Single edits to a nanobody against a pentapeptide repeat-containing protein

The target is a pentapeptide repeat-containing protein from Oxynema, and the sequence shown may be one domain of it.

Target: MNKILGVTTTLLSSLCFAVDAGYAVNPNHLQQLLATNECRYCDLSGADLTGVDLREADLIGTNLRKAILDEADLTDANLTGADLQSASAIAANLFSAKLTNANLTAVNFHQAILVSTDLTGADLTGAILTEVTGLEEVR

Starting nanobody, numbered straight along the chain: QVQLVESGGGLVRTGGSLRLSCAASGSISSIRITKWYRQAPGLQREWIATIYRSGVAGYASSVEGRFTGSRENEETVYLYLNNLEPEDTAVYYCEVGLRDSREKYWGQGTQVTVSS

A model of the two together, with the target as the first chain:
């Protein structure tokens, strides 16, 4: 059987180090997010978004599985229906973010700020919620 | 060459208050995030607060309700310590991340001593 899959990945240039945003599986989607603050239904799985300013970002339905959002500022971001399974969000700022119906399974929220965060319908199974600010106000 | 200076420590009685300052100098970029830590004698360094550039803050359960972080300007962040107890005696450190960089900067610490 022909090994064609390896050929289609050679077009991905590693430009992830040009900014302090790190690596992503889909660097085009990462570039779109950083340039426009909008990435609906993108594939940002595995993206290193450590410390990135994502305030008011439109991330509806985005694949963020295993992404690193540590110390990212997601104030007022829209993550409705996003998939953050197994992502890291240590000390992330999620103040007033919308996580409605998001997959938050196994996310590390250690020290995250979840004040006024909309978690309606979100799946928090297996999430780490140690030292979270605002959790008592979350459903 | 960025220099980070903590100040505002001192000796206070139980129930007293202090205002710690974390100031960055030599920077062409503003503070993005400030984390406060403390280390009591013989103990491991403990995270106590995170303050974002917007002023949004999170706190360790041990200090929540008593300590308040705030951003003064692009180069200075305060931590207000209220209702201090002897268990708050420690060296207090700030760690600062600047905009446009993942570099972190630490100060040398400021001593807080709370007497009975």
């Amino acid at each position: 059987m022909n090994k064609i899959l390896g050929v289609t990945t050679t077009l991905l240039s590693s430009l992830c180090f040009a900014v302090d945003a790190g690596y992503a599986v889909n660097p085009n989607h990462l570039q779109q997010l950083l340039a426009t603050n909008e990435c609906r239904y993108c594939d940002l799985s595995g993206a290193d978004l450590t410390g990135v300013d994502l305030r008011e970002a439109d991330l509806i339905g985005t694949n963020l599985r295993k992404a690193i959002l540590d110390e990212a500022d997601l104030t007022d971001a829209n993550l409705t229906g996003a998939d953050l399974q197994s992502a890291s969000a240590i000390a992330a700022n999620l103040f007033s973010a919308k996580l409605t119906n998001a997959n938050l399974t196994a996310v590390n929220f250690h020290q995250a700020i979840l004040v006024s965060t909309d978690l309606t319908g979100a799946d928090l199974t297996g999430a780490i919620l140690t030292e979270v600010t605002g959790l008592e106000e979350v459903r | 060459q960025v220099q980070l200076v903590e100040s505002g420590g001192g000796l206070v009685r139980t129930g007293g208050s202090l205002r710690l300052s974390c100031a960055a100098s030599g920077s062409i970029s503003s503070i993005r995030i400030t984390k406060w830590y403390r280390q009591a004698p013989g103990l491991q360094r403990e995270w106590i607060a995170t303050i974002y550039r917007s002023g949004v803050a999170g706190y360790a359960s041990s200090v929540e309700g008593r300590f308040t972080g705030s951003r003064e300007n692009e180069e200075t962040v305060y931590l207000y310590l209220n209702n201090l107890e002897p268990e708050d005696t420690a060296v207090y450190y700030c760690e600062v991340g600047l905009r446009d960089s993942r570099e972190k900067y630490w100060g040398q610490g400021t001593q807080v001593t709370v007497s009975s």

Every structure and every outcome below is computed; nothing here has been confirmed at the bench.

The first trial makes the edit Y52R, in CDR2 of the binder, and it scores far below the parent, which here is the starting design. In the parent, the Y52 side chain hydrogen-bonds to the backbone of the target's E71, A72, A91 and N93, and its ring rests against E71, D73, N93 and I113. The arginine variant gives no pose the model trusts, so there are no new contacts to read. Positive charge should suit E71 and D73, so the likelier problem is the loss of the aromatic ring. The parent stays.

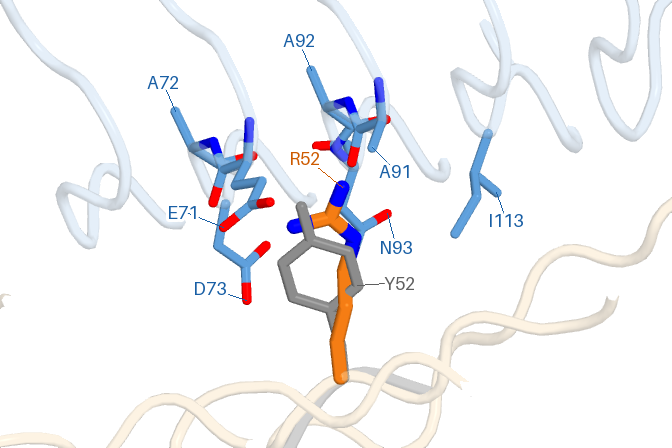
Y52R laid onto the earlier design's pose, old side chain gray, new one orange, and target residues E71, A72, D73, A91, A92, N93 and I113 blue. Here and below, any dashes link polar atoms that lie close in one sampled model; the discussion ignores those that don't recur across predictions.

The next trial is I33K, in CDR1. Predicted binding is far weaker than the parent's. I33 is a nonpolar side chain resting on the target's E71, and with lysine there the modelled complex is no longer reliable. A lysine near a glutamate looks sensible on paper, but the binder's K35 and K104 already form salt bridges with E71, so a third positive charge may add more repulsion than attraction. The parent is unchanged.

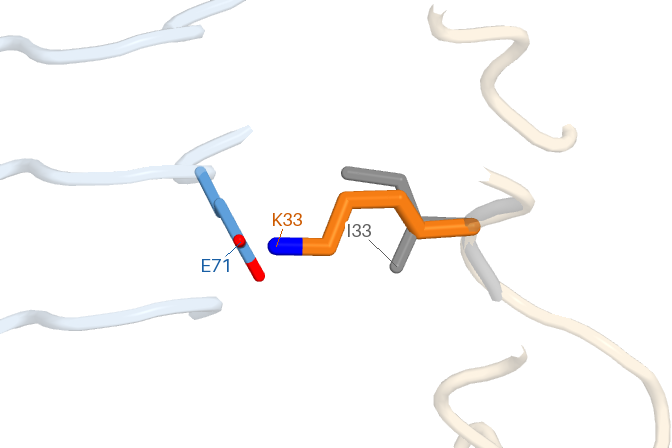
I33K laid onto the earlier design's pose, with target residue E71.

Back at position 52, the edit is Y52S, and it is predicted to be strongly deleterious. Serine keeps a hydroxyl but is far smaller than tyrosine and has no ring to cover E71, D73, N93 and I113. The model finds no dependable placement for this variant. The loss of size and ring probably accounts for it, and the edit is dropped.

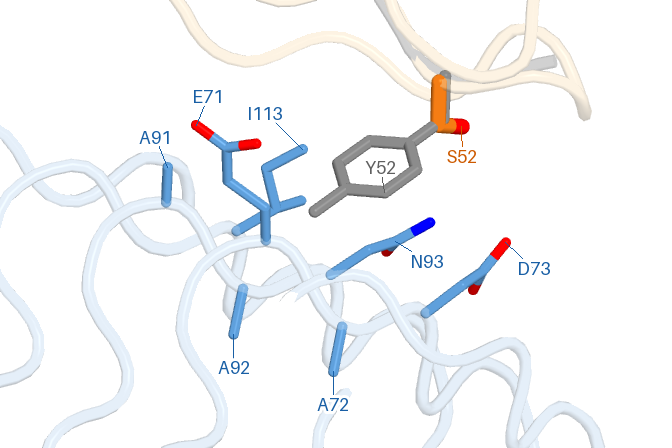
Y52S laid onto the earlier design's pose, with target residues E71, A72, D73, A91, A92, N93 and I113.

A57I, also in CDR2, comes next and scores far below the parent. A57 makes only slight contact with the target's I113 and T133. Isoleucine is nonpolar, as I113 is, yet the predicted interface falls apart. The plainest inference is size: the small alanine sits close to the target, and a bulkier side chain may not fit. The parent keeps its alanine.

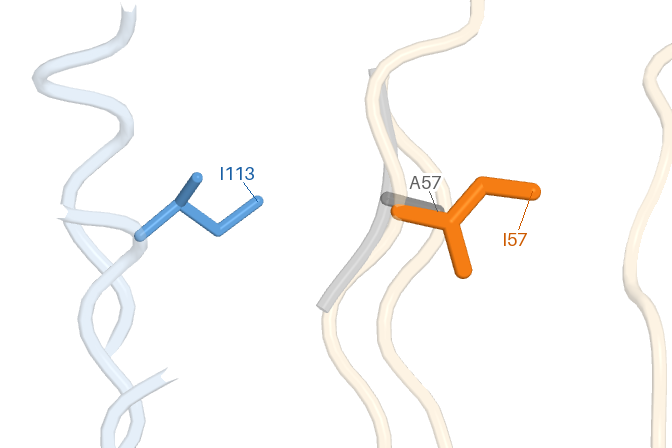
A57I, with target residue I113.

In the following trial the edit is K35W, in CDR1, and predicted binding is much weaker. K35 lies against the target's E71 and forms a salt bridge with it. Tryptophan is large and carries no charge, so it cannot replace that bridge, and no convincing pose comes out of the modelling. Losing the charge pair is the likely reason. K35 remains in the parent.

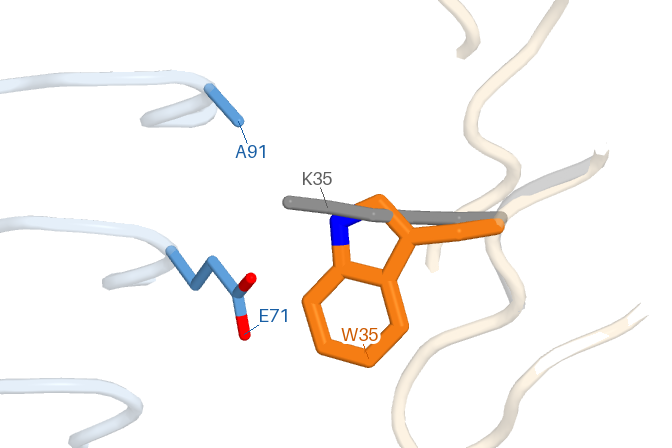
K35W laid onto the earlier design's pose, with target residues E71 and A91.

V56F, in CDR2, is the next edit, and it too is predicted to be highly deleterious. V56 makes nonpolar contact with the target's F95 and I113 and also touches N93. Phenylalanine keeps the nonpolar character, so polarity is not the issue. Its extra bulk may be, although with no reliable pose to inspect this stays a guess. Valine is kept.

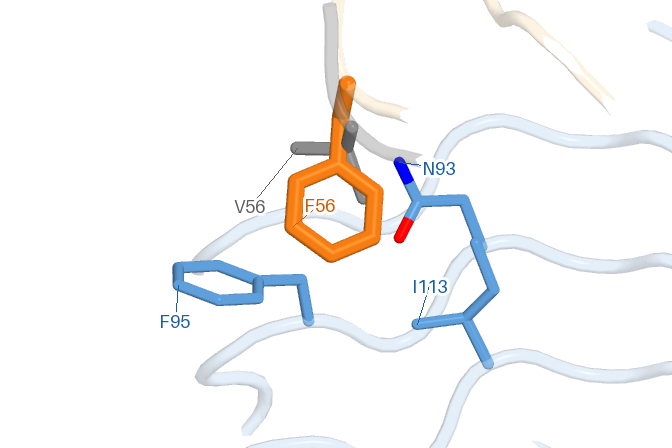
V56F, with target residues N93, F95 and I113.

The edit G58Q, still in CDR2, scores far below the parent. G58 only grazes the target's I113 and T133. Glutamine puts a long polar side chain where there was none, and the model loses confidence in the complex. Crowding is a reasonable inference, since glycine had little contact to lose. The parent stands.

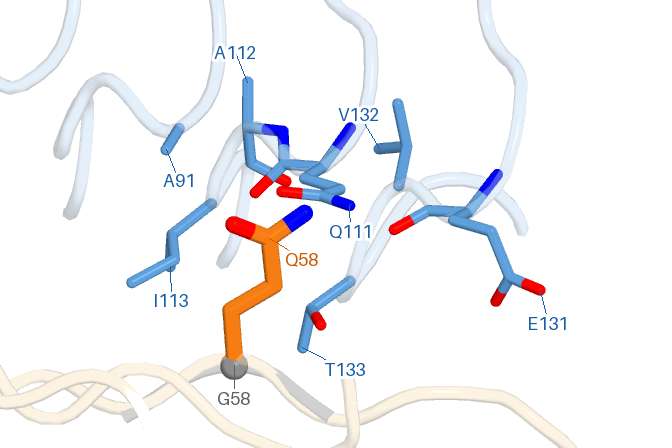
G58Q laid onto the earlier design's pose, with target residues A91, Q111, A112, I113, E131, V132 and T133.

K35L returns to CDR1, and predicted binding is again far weaker. The parent's lysine pairs with the target's E71; leucine is closer to it in size than tryptophan is, but equally uncharged. Once more no trustworthy pose results. Two uncharged replacements of different size give the same outcome, which fits the idea that the positive charge is what matters here. The edit is not carried forward.

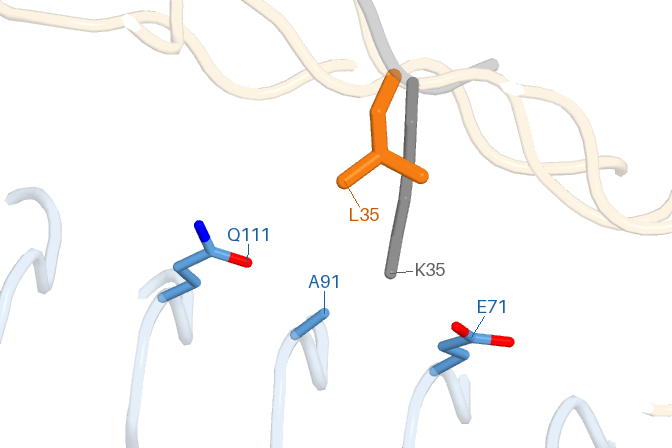
K35L, with target residues E71, A91 and Q111.

R102G moves to CDR3 and scores far below the parent. The R102 side chain forms a salt bridge with the target's D48, hydrogen-bonds to the backbone of D20, and lies against D20 and A21. Glycine has no side chain, so all of that goes at once, and the predicted complex does not hold. The loss of the charge pair and of so much contact is a likely cause. R102 stays.

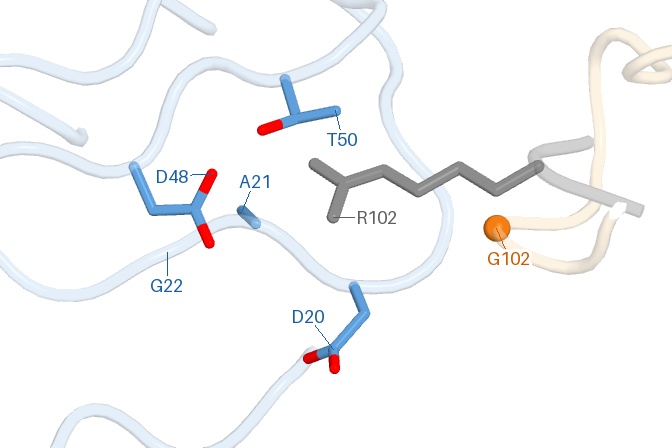
R102G, with target residues D20, A21, G22, D48 and T50.

Y52I is the next edit, and it is predicted to be strongly deleterious. Isoleucine offers a nonpolar surface to the target's I113, but it lacks the flat ring that tyrosine lays across E71, D73 and N93, and it cannot hydrogen-bond through its side chain. The model gives no firm pose. Greasiness alone does not seem to be enough at this position, and the parent is unchanged.

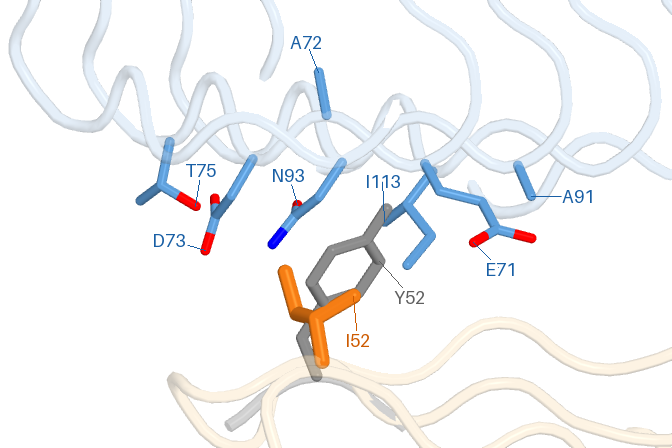
Y52I laid onto the earlier design's pose, with target residues E71, A72, D73, T75, A91, N93 and I113.

With R32N, in CDR1, predicted binding drops a long way. R32 has only light contact with the target's G51 and E71, so the size of the drop is more than those contacts explain. Asparagine is shorter and uncharged, and the lost positive charge near an acidic patch may be part of the answer. No reliable pose is available to check, and arginine is kept.

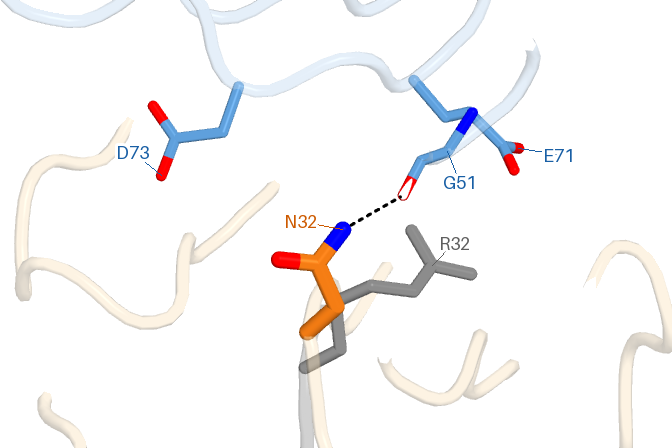
R32N, with target residues G51, E71 and D73.

Y52H scores far below the parent. Histidine is aromatic and can hydrogen-bond, so it resembles tyrosine more than the earlier replacements do. Its ring is smaller and more polar, though, which may make it a poorer cover for the target's I113 and its neighbors. The modelled complex is again unconvincing, and Y52 remains.

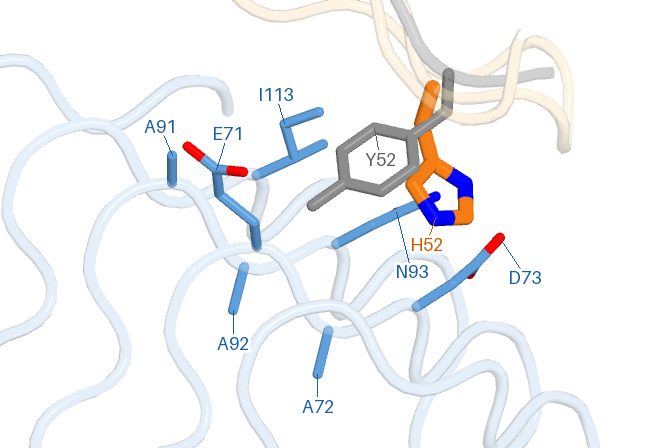
Y52H laid onto the earlier design's pose, with target residues E71, A72, D73, A91, A92, N93 and I113.

A57F puts a large aromatic side chain beside the target's I113 and T133, and it is predicted to be highly deleterious. As with isoleucine, a nonpolar replacement for alanine leaves the model without a credible pose. Both edits add bulk at a spot that makes only slight contact, which supports size as the problem. The parent keeps A57.

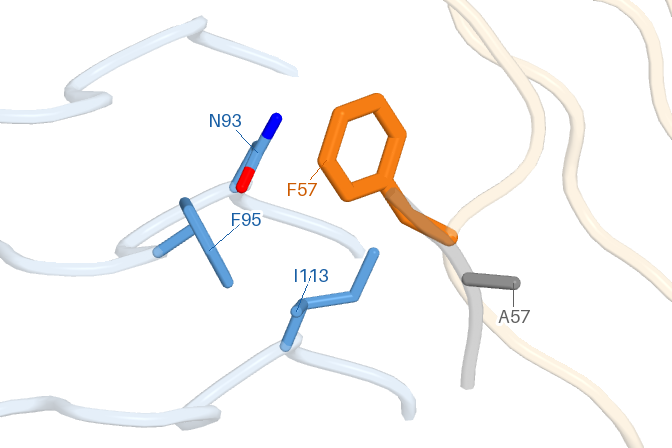
A57F, with target residues N93, F95 and I113.

The edit Y52F scores above the parent. Phenylalanine gives up the side-chain hydrogen bonds to the target's backbone, and R102 also loses its hydrogen bond to the backbone of D20. The ring still covers E71, D73, N93 and I113, and now A92 as well. The inference is that a full-sized, nonpolar ring matters more here than the hydroxyl. Y52F is carried forward, and the design with F52 becomes the parent.

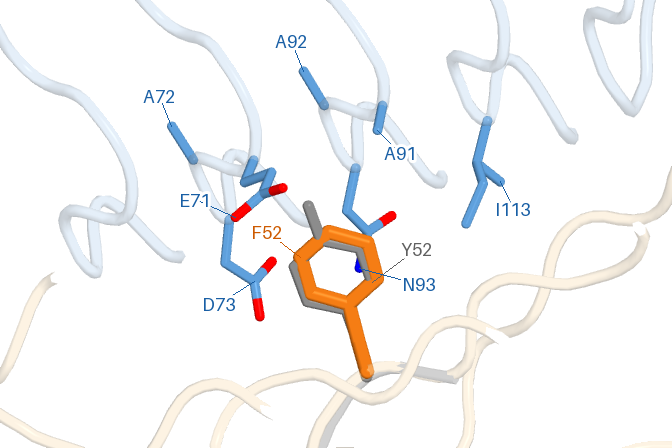
Y52F, with target residues E71, A72, D73, A91, A92, N93 and I113.

On this new parent, the edit R32V is tried, and predicted binding is far weaker. R32 now lies against the target's G51. Valine is shorter and uncharged, and the complex loses its predicted footing. As with asparagine, the missing positive charge is a plausible cause, though contact with one glycine hardly explains so large a fall. The parent stays.

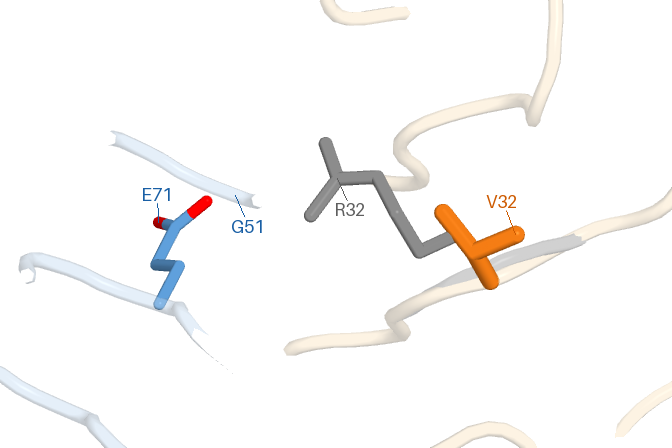
R32V laid onto the earlier design's pose, with target residues G51 and E71.

R32Q scores below the parent, a plain loss but not a collapse. This time there is a pose to read: Q32 lightly touches the target's G51 and D53, and elsewhere R102 loses its side-chain hydrogen bond to the backbone of D48. Glutamine is long and polar but uncharged, which may be why it is tolerated better than asparagine or valine yet still falls short of arginine. R32 is kept.

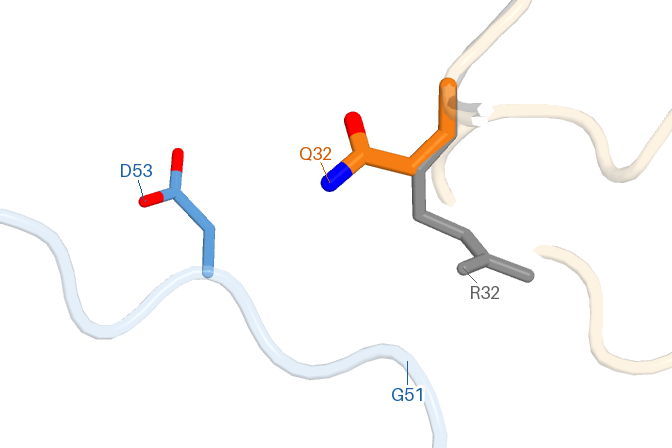
R32Q, with the old binder laid onto the new pose, and target residues G51 and D53.

V56P, in CDR2, scores above the parent. V56 rests on the target's N93, F95 and I113; P56 rests on F95 and V115 instead. Around it, the backbone of S54 gains a hydrogen bond to N93 and the side chain of S61 gains one to E131, while W47 loses its contact with E131. Proline is compact and nonpolar, which suits F95 and V115, and the added hydrogen bonds may help too. V56P is carried forward, so the parent now holds F52 and P56.

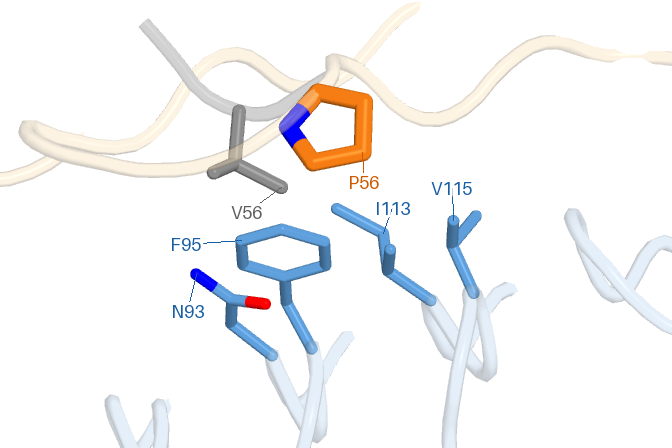
V56P, with target residues N93, F95, I113 and V115.

G58H is made on that parent and scores far below it. Glycine again makes only slight contact with the target's I113 and T133, and histidine, like glutamine before it, leaves no pose worth trusting. Both add a sizeable polar side chain in a tight spot, so crowding remains the simplest inference. G58 stays.

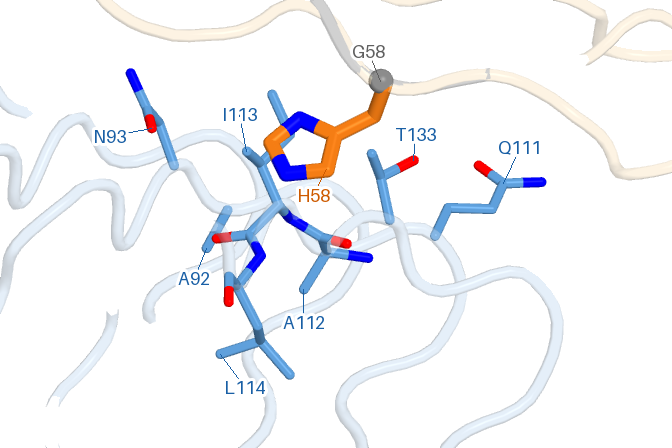
G58H laid onto the earlier design's pose, with target residues A92, N93, Q111, A112, I113, L114 and T133.

That was the last trial. The overall best is the starting nanobody with Y52F + V56P, predicted to be far better than the start, with a confident modelled interface.

Best design: QVQLVESGGGLVRTGGSLRLSCAASGSISSIRITKWYRQAPGLQREWIATIFRSGPAGYASSVEGRFTGSRENEETVYLYLNNLEPEDTAVYYCEVGLRDSREKYWGQGTQVTVSS

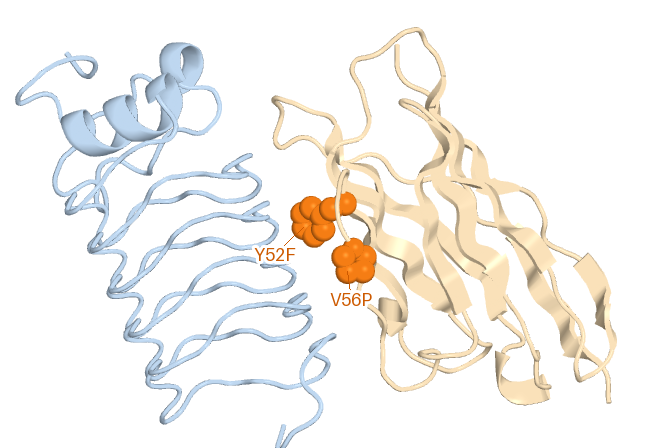
The whole final complex, target pale blue and binder pale orange, with the side chains that differ from the start as orange spheres.

What do the predictions favor against this target? At binder position 52, a full-sized nonpolar aromatic ring over E71, D73, A92, N93 and I113: phenylalanine does better than tyrosine, while arginine, serine, isoleucine and histidine all fail badly. At 56, a compact nonpolar side chain against F95 and V115; proline beats valine, and phenylalanine looks too big. Proline was tried only with F52 in place, so its value beside Y52 is unknown.

The target's acidic residues call for positive charge. K35 should stay a lysine to pair with E71, and R102 an arginine to pair with D48. K104 also bridges to E71, but it was never varied. R32 is best left as arginine, though its contacts only partly explain why. More positive charge is not always better, as I33K shows; a nonpolar residue at 33 is the safer choice.

Positions 57 and 58 should stay small, as alanine and glycine, since every larger side chain tried there is predicted to be strongly deleterious. The hydrogen bonds from S54, Y59 and S61 to N93, T75, T133 and E131 also seem worth preserving. Two spots remain untested: the binder's R53 sits near the target's R55, and its E95 near E71, each a pairing of like charges that may cost something.